# Fitting a minibinder to a Neisseria phage associated protein

How do you cover a greasy patch of protein that also carries polar and charged groups? That is the problem posed by our target, a phage associated protein from Neisseria. Its largely helical site mixes leucines, valines and aromatic rings with lysines, an arginine and a polar loop. Burying the nonpolar parts is favorable, but any polar group stripped of water needs a new partner.

Here is the target: MLKSIELNSHIRNRLAAYLKGRGMDFQTAMREEKGNKEIASIVHSGLPTLVRKLYSEQKMQKFFWEKRDLIADYISRRMQG

And here is the starting binder, a helical design of 69 residues: SEELLRELAELERRAESNPEAARIRSQIPDAVFEFVINGSGGGYSEAEVEALLDRFRSILRDVRRVLNQ

Modelled complex:
């Protein structure tokens, strides 16, 4: 049985607000350079302080862009429930 | 945590020119992503944070081993 994704509520709320403000769904935003960068920043901001110090926002942005198709598909599948 | 930060910066620099070390270092973003998607909805427990930090230490130890060969 696959566990549904349980994003931190801070991350989830900020992501929803960003997507609403852009008028975009998650799949579209993840494939747009500006949208992907902002989504990565939102996710990074929800990490514990020590983790954020050890793993920079820039590194998360790079990972999210390099893996954008995988992340978009993975999260969309888990969120459709 | 200051010592871990310094070690990360040093090894990251050295790993850029070593493909095997760079491949091992790339496990860090994967571990962070798994940490993100397996949260409990309200936050991250101290145990979850410590497990991630232990994973980082293990990965960096492997990078150091490859760089010192």
């Amino acid at each position: 049985m696959l566990k549904s994704i349980e994003l931190n509520s801070h991350i989830r709320n900020r992501l929803a607000a960003y997507l609403k403000g852009r008028g975009m769904d998650f799949q579209t935003a993840m494939r747009e350079e500006k949208g992907n960068k902002e989504i990565a920043s939102i996710v990074h901001s929800g990490l514990p302080t020590l983790v954020r110090k050890l793993y920079s926002e820039q590194k998360m942005q790079k990972f999210f862009w390099e893996k954008r198709d995988l992340i978009a598909d993975y999260i969309s599948r888990r969120m459709q429930g | 945590s200051e010592e871990l930060l310094r070690e990360l910066a040093e090894l990251e620099r050295r790993a850029e020119s070593n493909p095997e070390a760079a491949r091992i270092r790339s496990q860090i973003p994967d571990a962070v992503f798994e940490f993100v998607i397996n949260g409990s909805g309200g936050g991250y427990s101290e145990a979850e944070v410590e497990a991630l930090l232990d994973r980082f230490r293990s990965i960096l130890r492997d990078v150091r081993r490859v760089l010192n060969q």

All the structures and outcomes that follow are computed predictions, and none comes from an experiment. Each mutant makes one substitution in the binder, starting from the best design so far, and is judged against that design.

## 1. Y44F

We begin in a binder loop, where Y44 rests against the target's N8 and P48. Y44F removes its hydroxyl. Relative to the starting design, this mutant is predicted to bind worse. No reliable bound arrangement emerges, and since the tyrosine shows no hydrogen bond to the target, the contacts leave the loss unexplained.

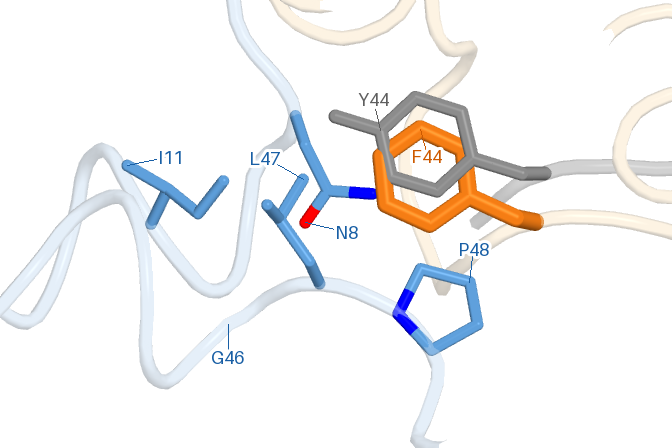
Y44F near target N8, L47 and P48, with the old side chain gray, the new one orange and target residues blue. The close-ups each come from a single predicted structure, whose polar contacts are dashed; the text follows the consensus of the predictions, so the two can differ.

## 2. F56L

In the binder's third helix, F56 leans on target L54. F56L trades the ring for a smaller, branched side chain. The predicted change in binding is a decrease. The binder's placement becomes uncertain, perhaps because leucine cannot fill the space the ring occupies.

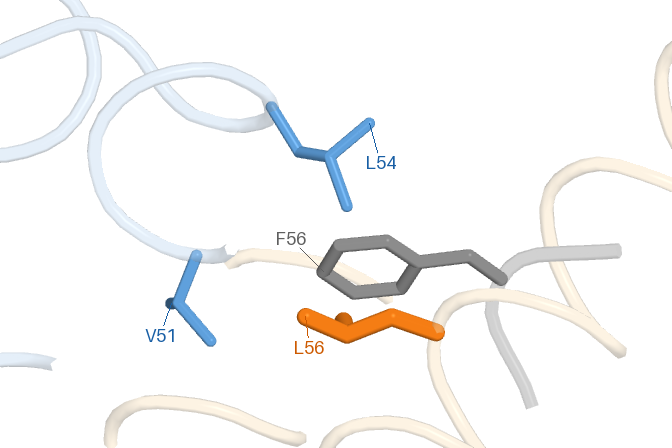
F56L beside target V51 and L54.

## 3. V32W

V32, in the binder's second helix, touches target Y55. If V32W were made, we would expect binding to be severely compromised. There is no trustworthy complex to inspect, but an indole is much larger than valine and plausibly holds the two surfaces apart.

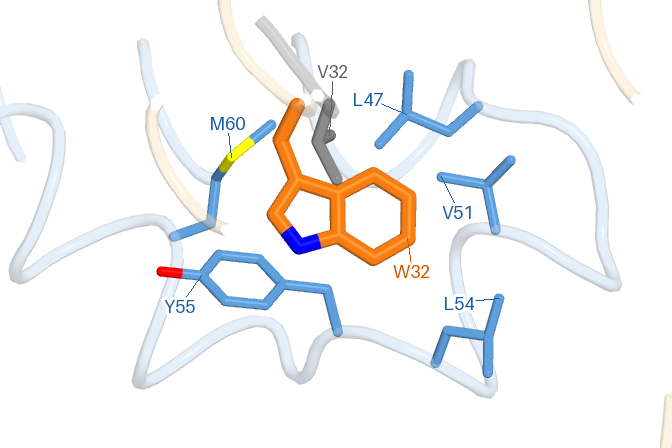
V32W among target L47, V51, L54, Y55 and M60.

## 4. F56D

F56D puts an aspartate where the binder's ring meets target L54. With this substitution, predicted affinity falls sharply, and the binder finds no convincing position. Leucine at least keeps the spot nonpolar, whereas aspartate probably adds the cost of burying a charge to the lost packing.

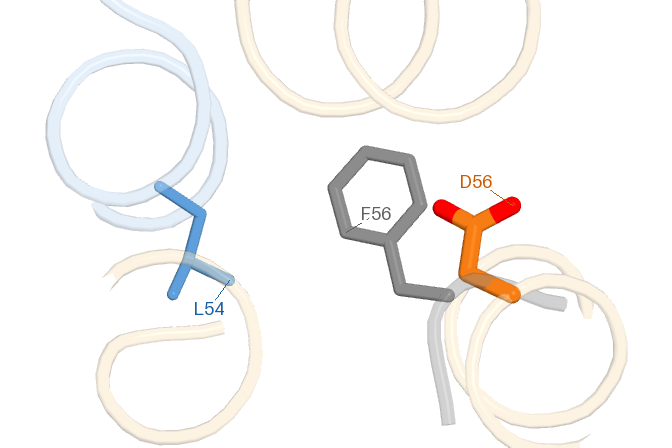
F56D near target L54, with the mutant laid onto the earlier design's pose.

## 5. L5E

In the first helix, binder L5 contacts target K53 and L54, and L5E makes it acidic. This mutant is expected to bind about as well as the best design so far. Glutamate keeps the L54 contact and loses K53, while binder G39 gains a backbone hydrogen bond with target E6. The position may be exposed enough for a charge to stay in water. We keep the starting design.

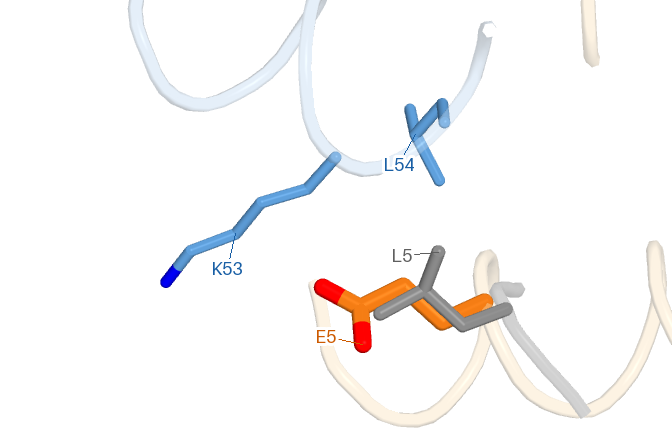
L5E alongside target K53 and L54.

## 6. F35L

F35, on the binder's second helix, covers target L47 and P48. Relative to the best design so far, F35L is predicted to bind worse. The bound geometry is unclear, but I suspect that leucine covers this stretch of target loop less fully than a flat ring does.

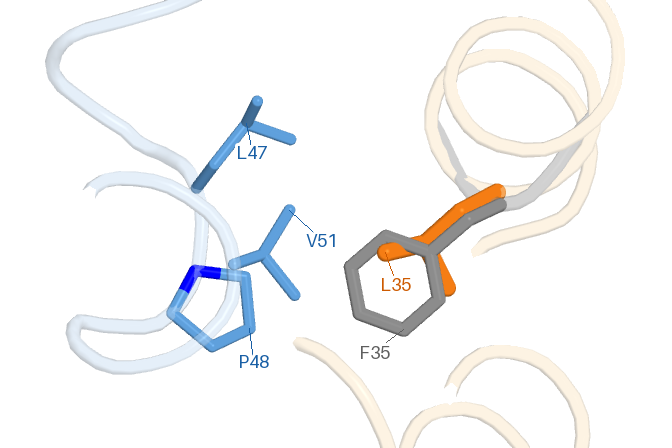
F35L with target L47, P48 and V51.

## 7. V49W

Target P48 also meets V49, in the binder's third helix. V49W greatly enlarges that side chain. The computed effect on binding is a large decrease. No dependable complex results, and crowding near the proline is a reasonable guess at the cause.

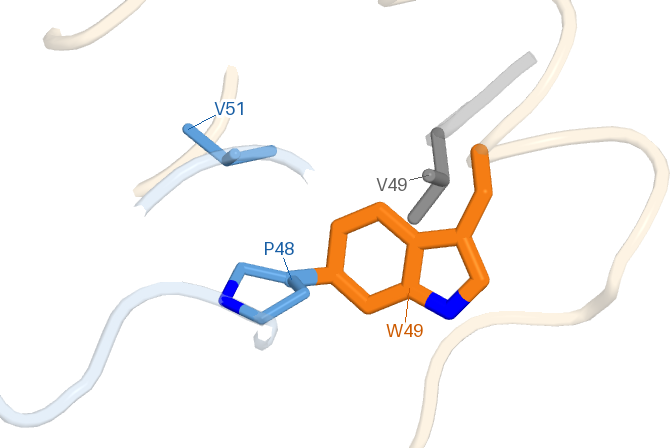
V49W next to target P48 and V51.

## 8. L4Q

Back on the first helix, binder L4 sits against target L54. If the amide of L4Q were introduced, predicted binding would be badly weakened. The binder can no longer be placed with confidence. Lost leucine packing may contribute in this design, although that does not show that every polar residue would suffer.

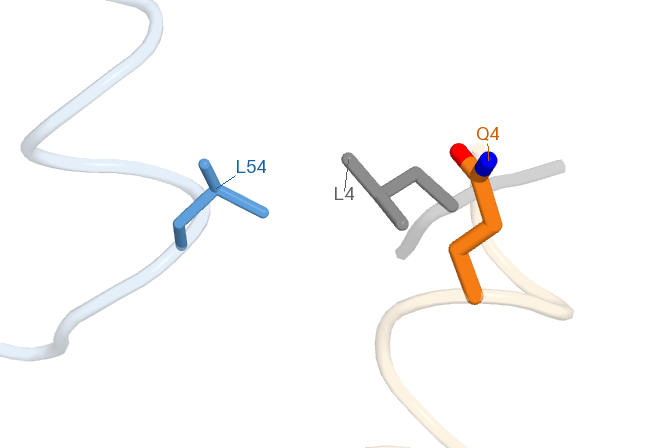
L4Q facing target L54.

## 9. V32H

V32H replaces the binder valine beside target Y55 with an imidazole ring. With histidine here, modelled affinity drops steeply. We get no settled pose, and either the extra bulk or the polar nitrogens could be responsible.

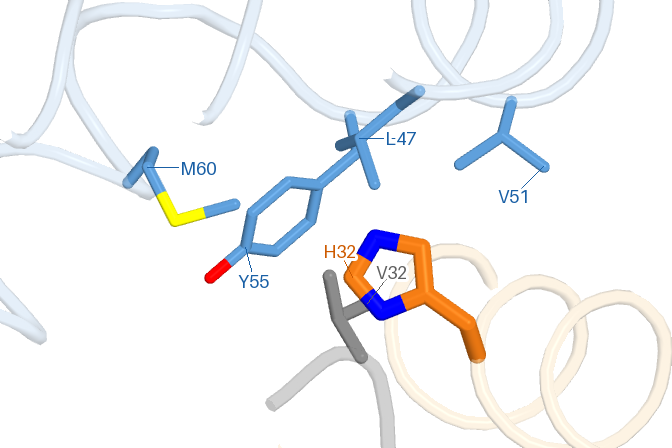
V32H amid target L47, V51, Y55 and M60.

## 10. L5F

L5F puts an aromatic ring in place of the binder leucine that touches target K53 and L54. This mutant is expected to bind less tightly than the best design so far. Its docking is uncertain. Because glutamate is tolerated here, the ring's shape or bulk seems the likeliest trouble.

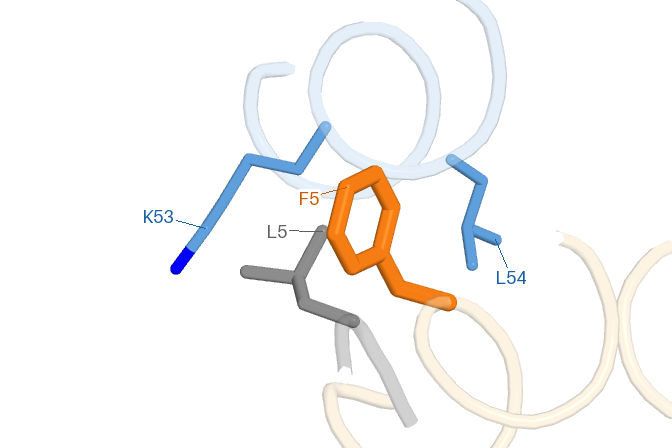
L5F beside target K53 and L54.

## 11. V32N

V32N offers target Y55 a polar neighbor close in size to the binder's valine. Relative to the best design so far, it is predicted to bind far worse, and no credible complex appears. Size alone can hardly explain this. Together with tryptophan and histidine, asparagine suggests that this position needs to be both compact and nonpolar.

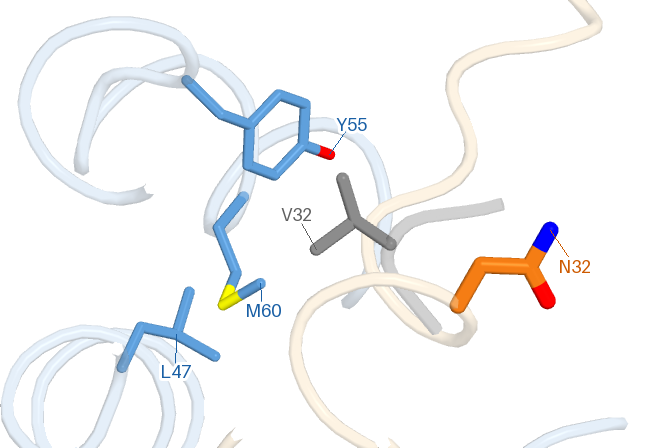
V32N laid onto the earlier design's pose, near target L47, Y55 and M60.

## 12. P29D

P29, in the binder's second helix, lies against target Y55 and F63. P29D exchanges its ring for an acidic side chain. The predicted change in binding is a large increase, and this becomes the best design so far.

Aspartate keeps both contacts and adds a hydrogen bond to target Y55. Elsewhere, binder F35 reaches target V51, while binder L5 lets go of target K53. The new bond probably helps fix the binder in place, since a tyrosine hydroxyl is a good partner for a carboxylate. Removing a proline may also steady the helix, and this mutant cannot separate the two effects.

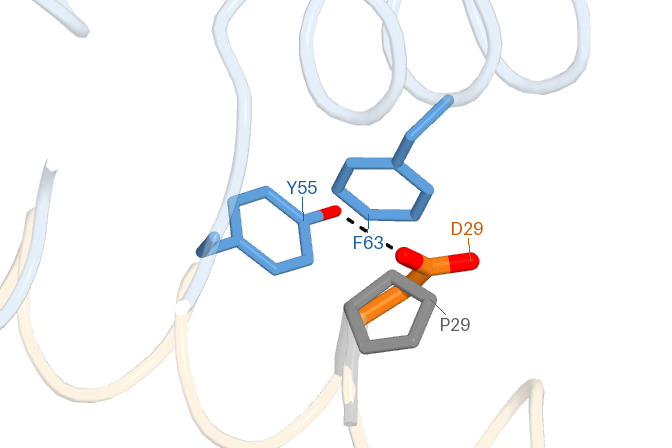
P29D with target Y55 and F63.

## 13. Y44F

With P29D carried forward, binder Y44 touches target N8, L47 and P48. If Y44F were made now, we would expect binding to be about unchanged. Phenylalanine keeps L47 and P48 but loses N8. Binder I37 also loses its contacts with target I5 and E6, and binder G41 loses a hydrogen bond to target S9. Perhaps the D29 interface can absorb a change that the starting one cannot. Tyrosine stays.

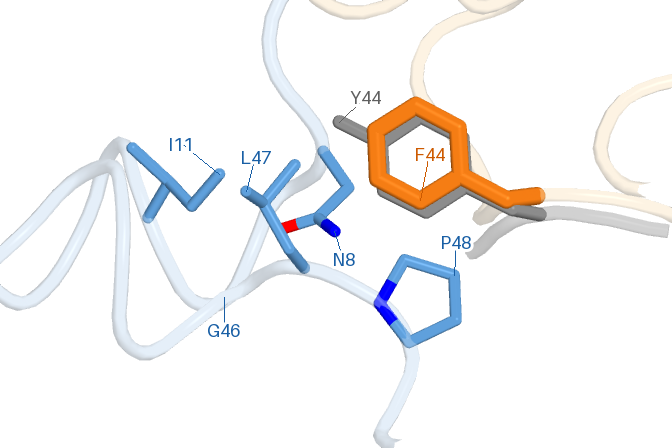
Y44F in the D29 design, near target N8, L47 and P48.

## 14. L5E

Binder L5 now touches only target L54. With L5E, predicted affinity stays about where it was. Glutamate holds that contact and forms a salt bridge with target K53. An exposed ion pair competes with water, which may be why it brings no clear gain. We retain leucine.

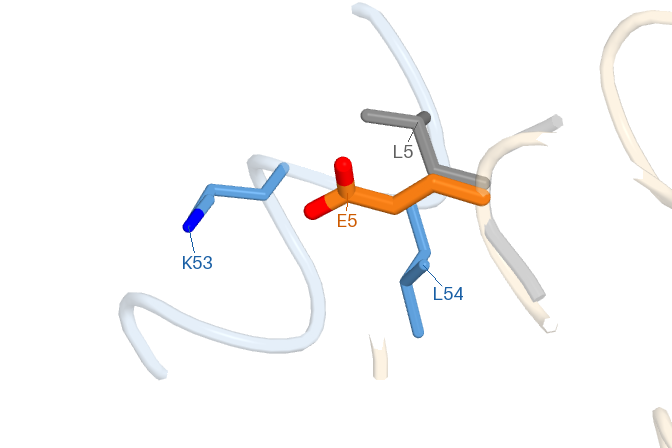
L5E in the D29 design, beside target K53 and L54.

## 15. Y44L

Y44L removes the binder's aromatic ring from against target N8, L47 and P48. This mutant is expected to bind much less tightly than the best design so far. It has no well-defined bound position. Since phenylalanine is accepted in this same background, the ring appears to matter more than the hydroxyl, plausibly as a flat face for the proline.

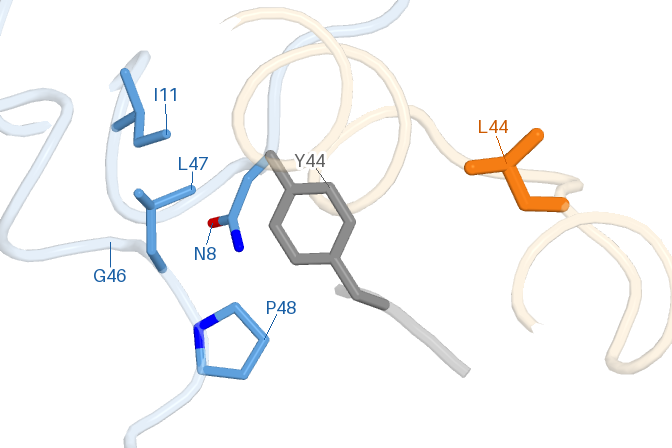
Y44L laid onto the earlier design's pose, near target N8, L47 and P48.

## 16. L4K

L4K brings a positive charge to the binder position that touches target L54. Relative to the best design so far, it is predicted to bind about the same. Lysine makes no lasting target contact, and binder L5 and F35 lose target L54 and V51, respectively. D29 may make L4 dispensable, but both side chain and background differ from the glutamine mutant, so we cannot be sure. L4 is kept.

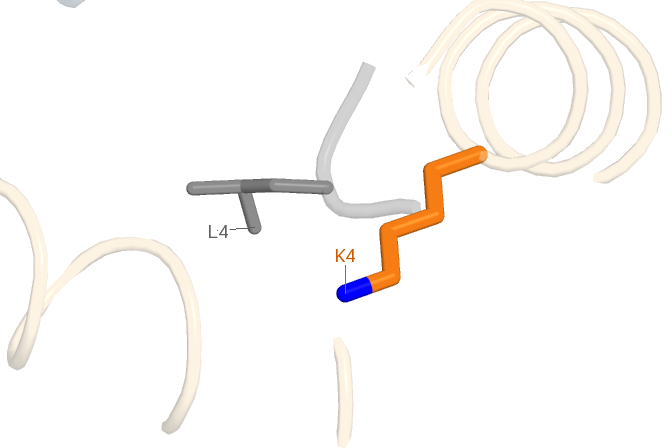
L4K with the old binder laid onto the new pose, and no target residue close enough to draw.

## 17. G41S

In the binder's loop, G41 hydrogen bonds through its backbone to target S9. G41S adds a small polar side chain. The expected change in binding is essentially none. Serine keeps the S9 bonds and adds one to target E6, while binder R25 comes near the like-charged target K62. These effects may cancel, or each may simply be small. Glycine remains.

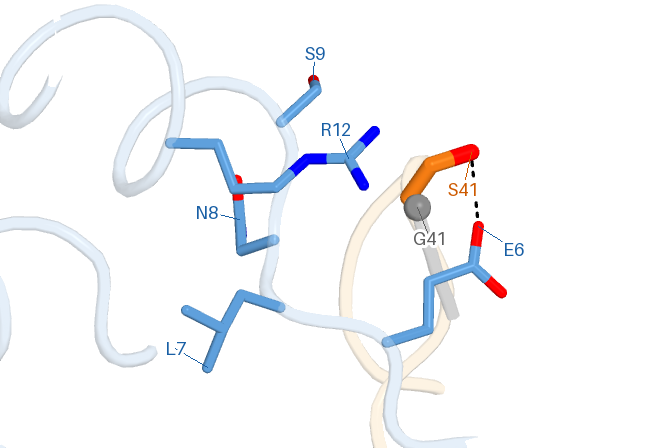
G41S near target E6, L7, N8, S9 and R12.

## 18. I37Y

On the second helix, binder I37 contacts target I5 and Y74 and shares a backbone hydrogen bond with target E6. If I37Y were made, predicted binding would be weakened. Tyrosine keeps Y74 and gains packing and a backbone hydrogen bond with target R78, but gives up I5 and E6. The new contacts apparently do not repay the lost ones, so isoleucine stays.

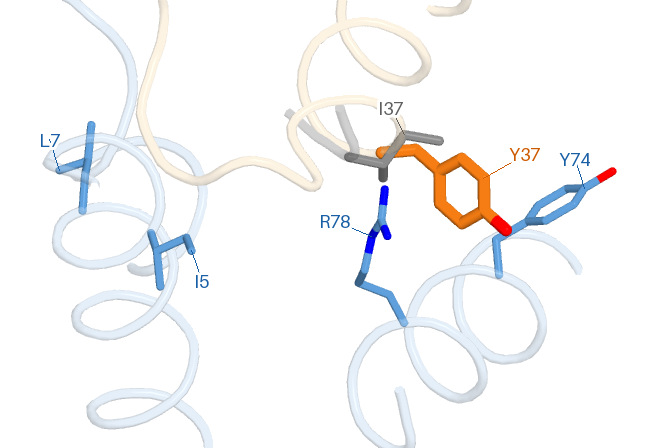
I37Y among target I5, L7, Y74 and R78.

## 19. D30F

D30, also on the binder's second helix, has no consistent contact with the target. With D30F, predicted affinity rises, and we carry the substitution forward.

The new ring settles against target F63. Binder V32 gains target L47, binder F33 gains target F64, and binder V36 makes a backbone hydrogen bond to target N8. Meanwhile, binder F35 loses target V51, and binder I37 loses target I5 and E6, so those contacts are evidently not essential. The likely benefit is more buried aromatic surface, with a small reseating of the helix.

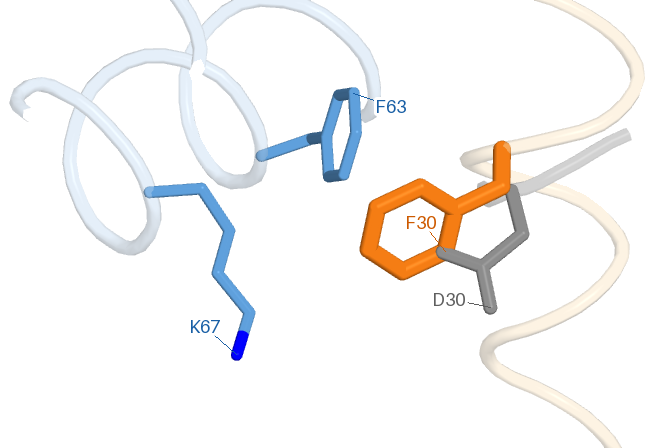
D30F beside target F63 and K67.

## What this target wants

The best design overall combines P29D and D30F. Its modelled interface is confident, and it is predicted to bind far better than the starting design.

Its sequence is: SEELLRELAELERRAESNPEAARIRSQIDFAVFEFVINGSGGGYSEAEVEALLDRFRSILRDVRRVLNQ

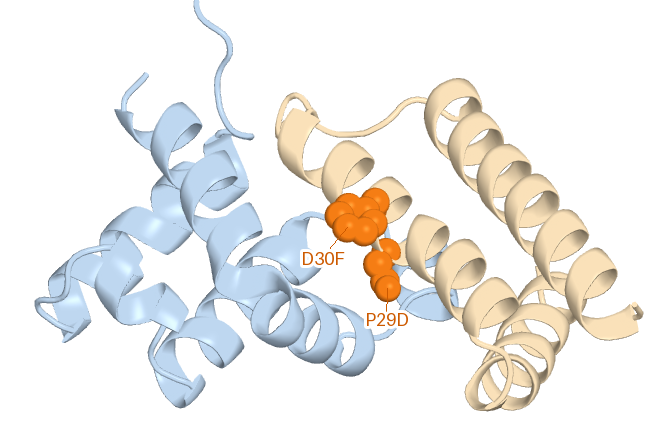
The whole final complex, with the target pale blue, the binder pale orange and the side chains from P29D and D30F as orange spheres.

The predictions favor an interface carried by the binder's second helix. They favor aspartate at 29 to hydrogen bond with target Y55, phenylalanine at 30 against target F63, a compact nonpolar residue at 32, and a ring at 35 over target L47 and P48. At 37, isoleucine fares better than tyrosine. Binder F33 and V36 also sit against nonpolar target surface, though no mutant tests them.

Around that helix, the predictions favor aromatic rings at binder 44, against target P48, and at binder 56, against target L54. The first helix is more forgiving: it accepts glutamate at 5 and, with D29 present, lysine at 4, although glutamine at 4 fares very poorly in the starting design.

They argue against bulky rings at binder positions 5, 32 and 49, polar residues at 32, an acid at 56, and leucine in place of the rings at 35, 44 and 56. An extra salt bridge or hydrogen bond at the edge brings no clear benefit. The predicted gains come from matching the target's Y55 and F63, with a polar partner for the tyrosine and a nonpolar face for the phenylalanine.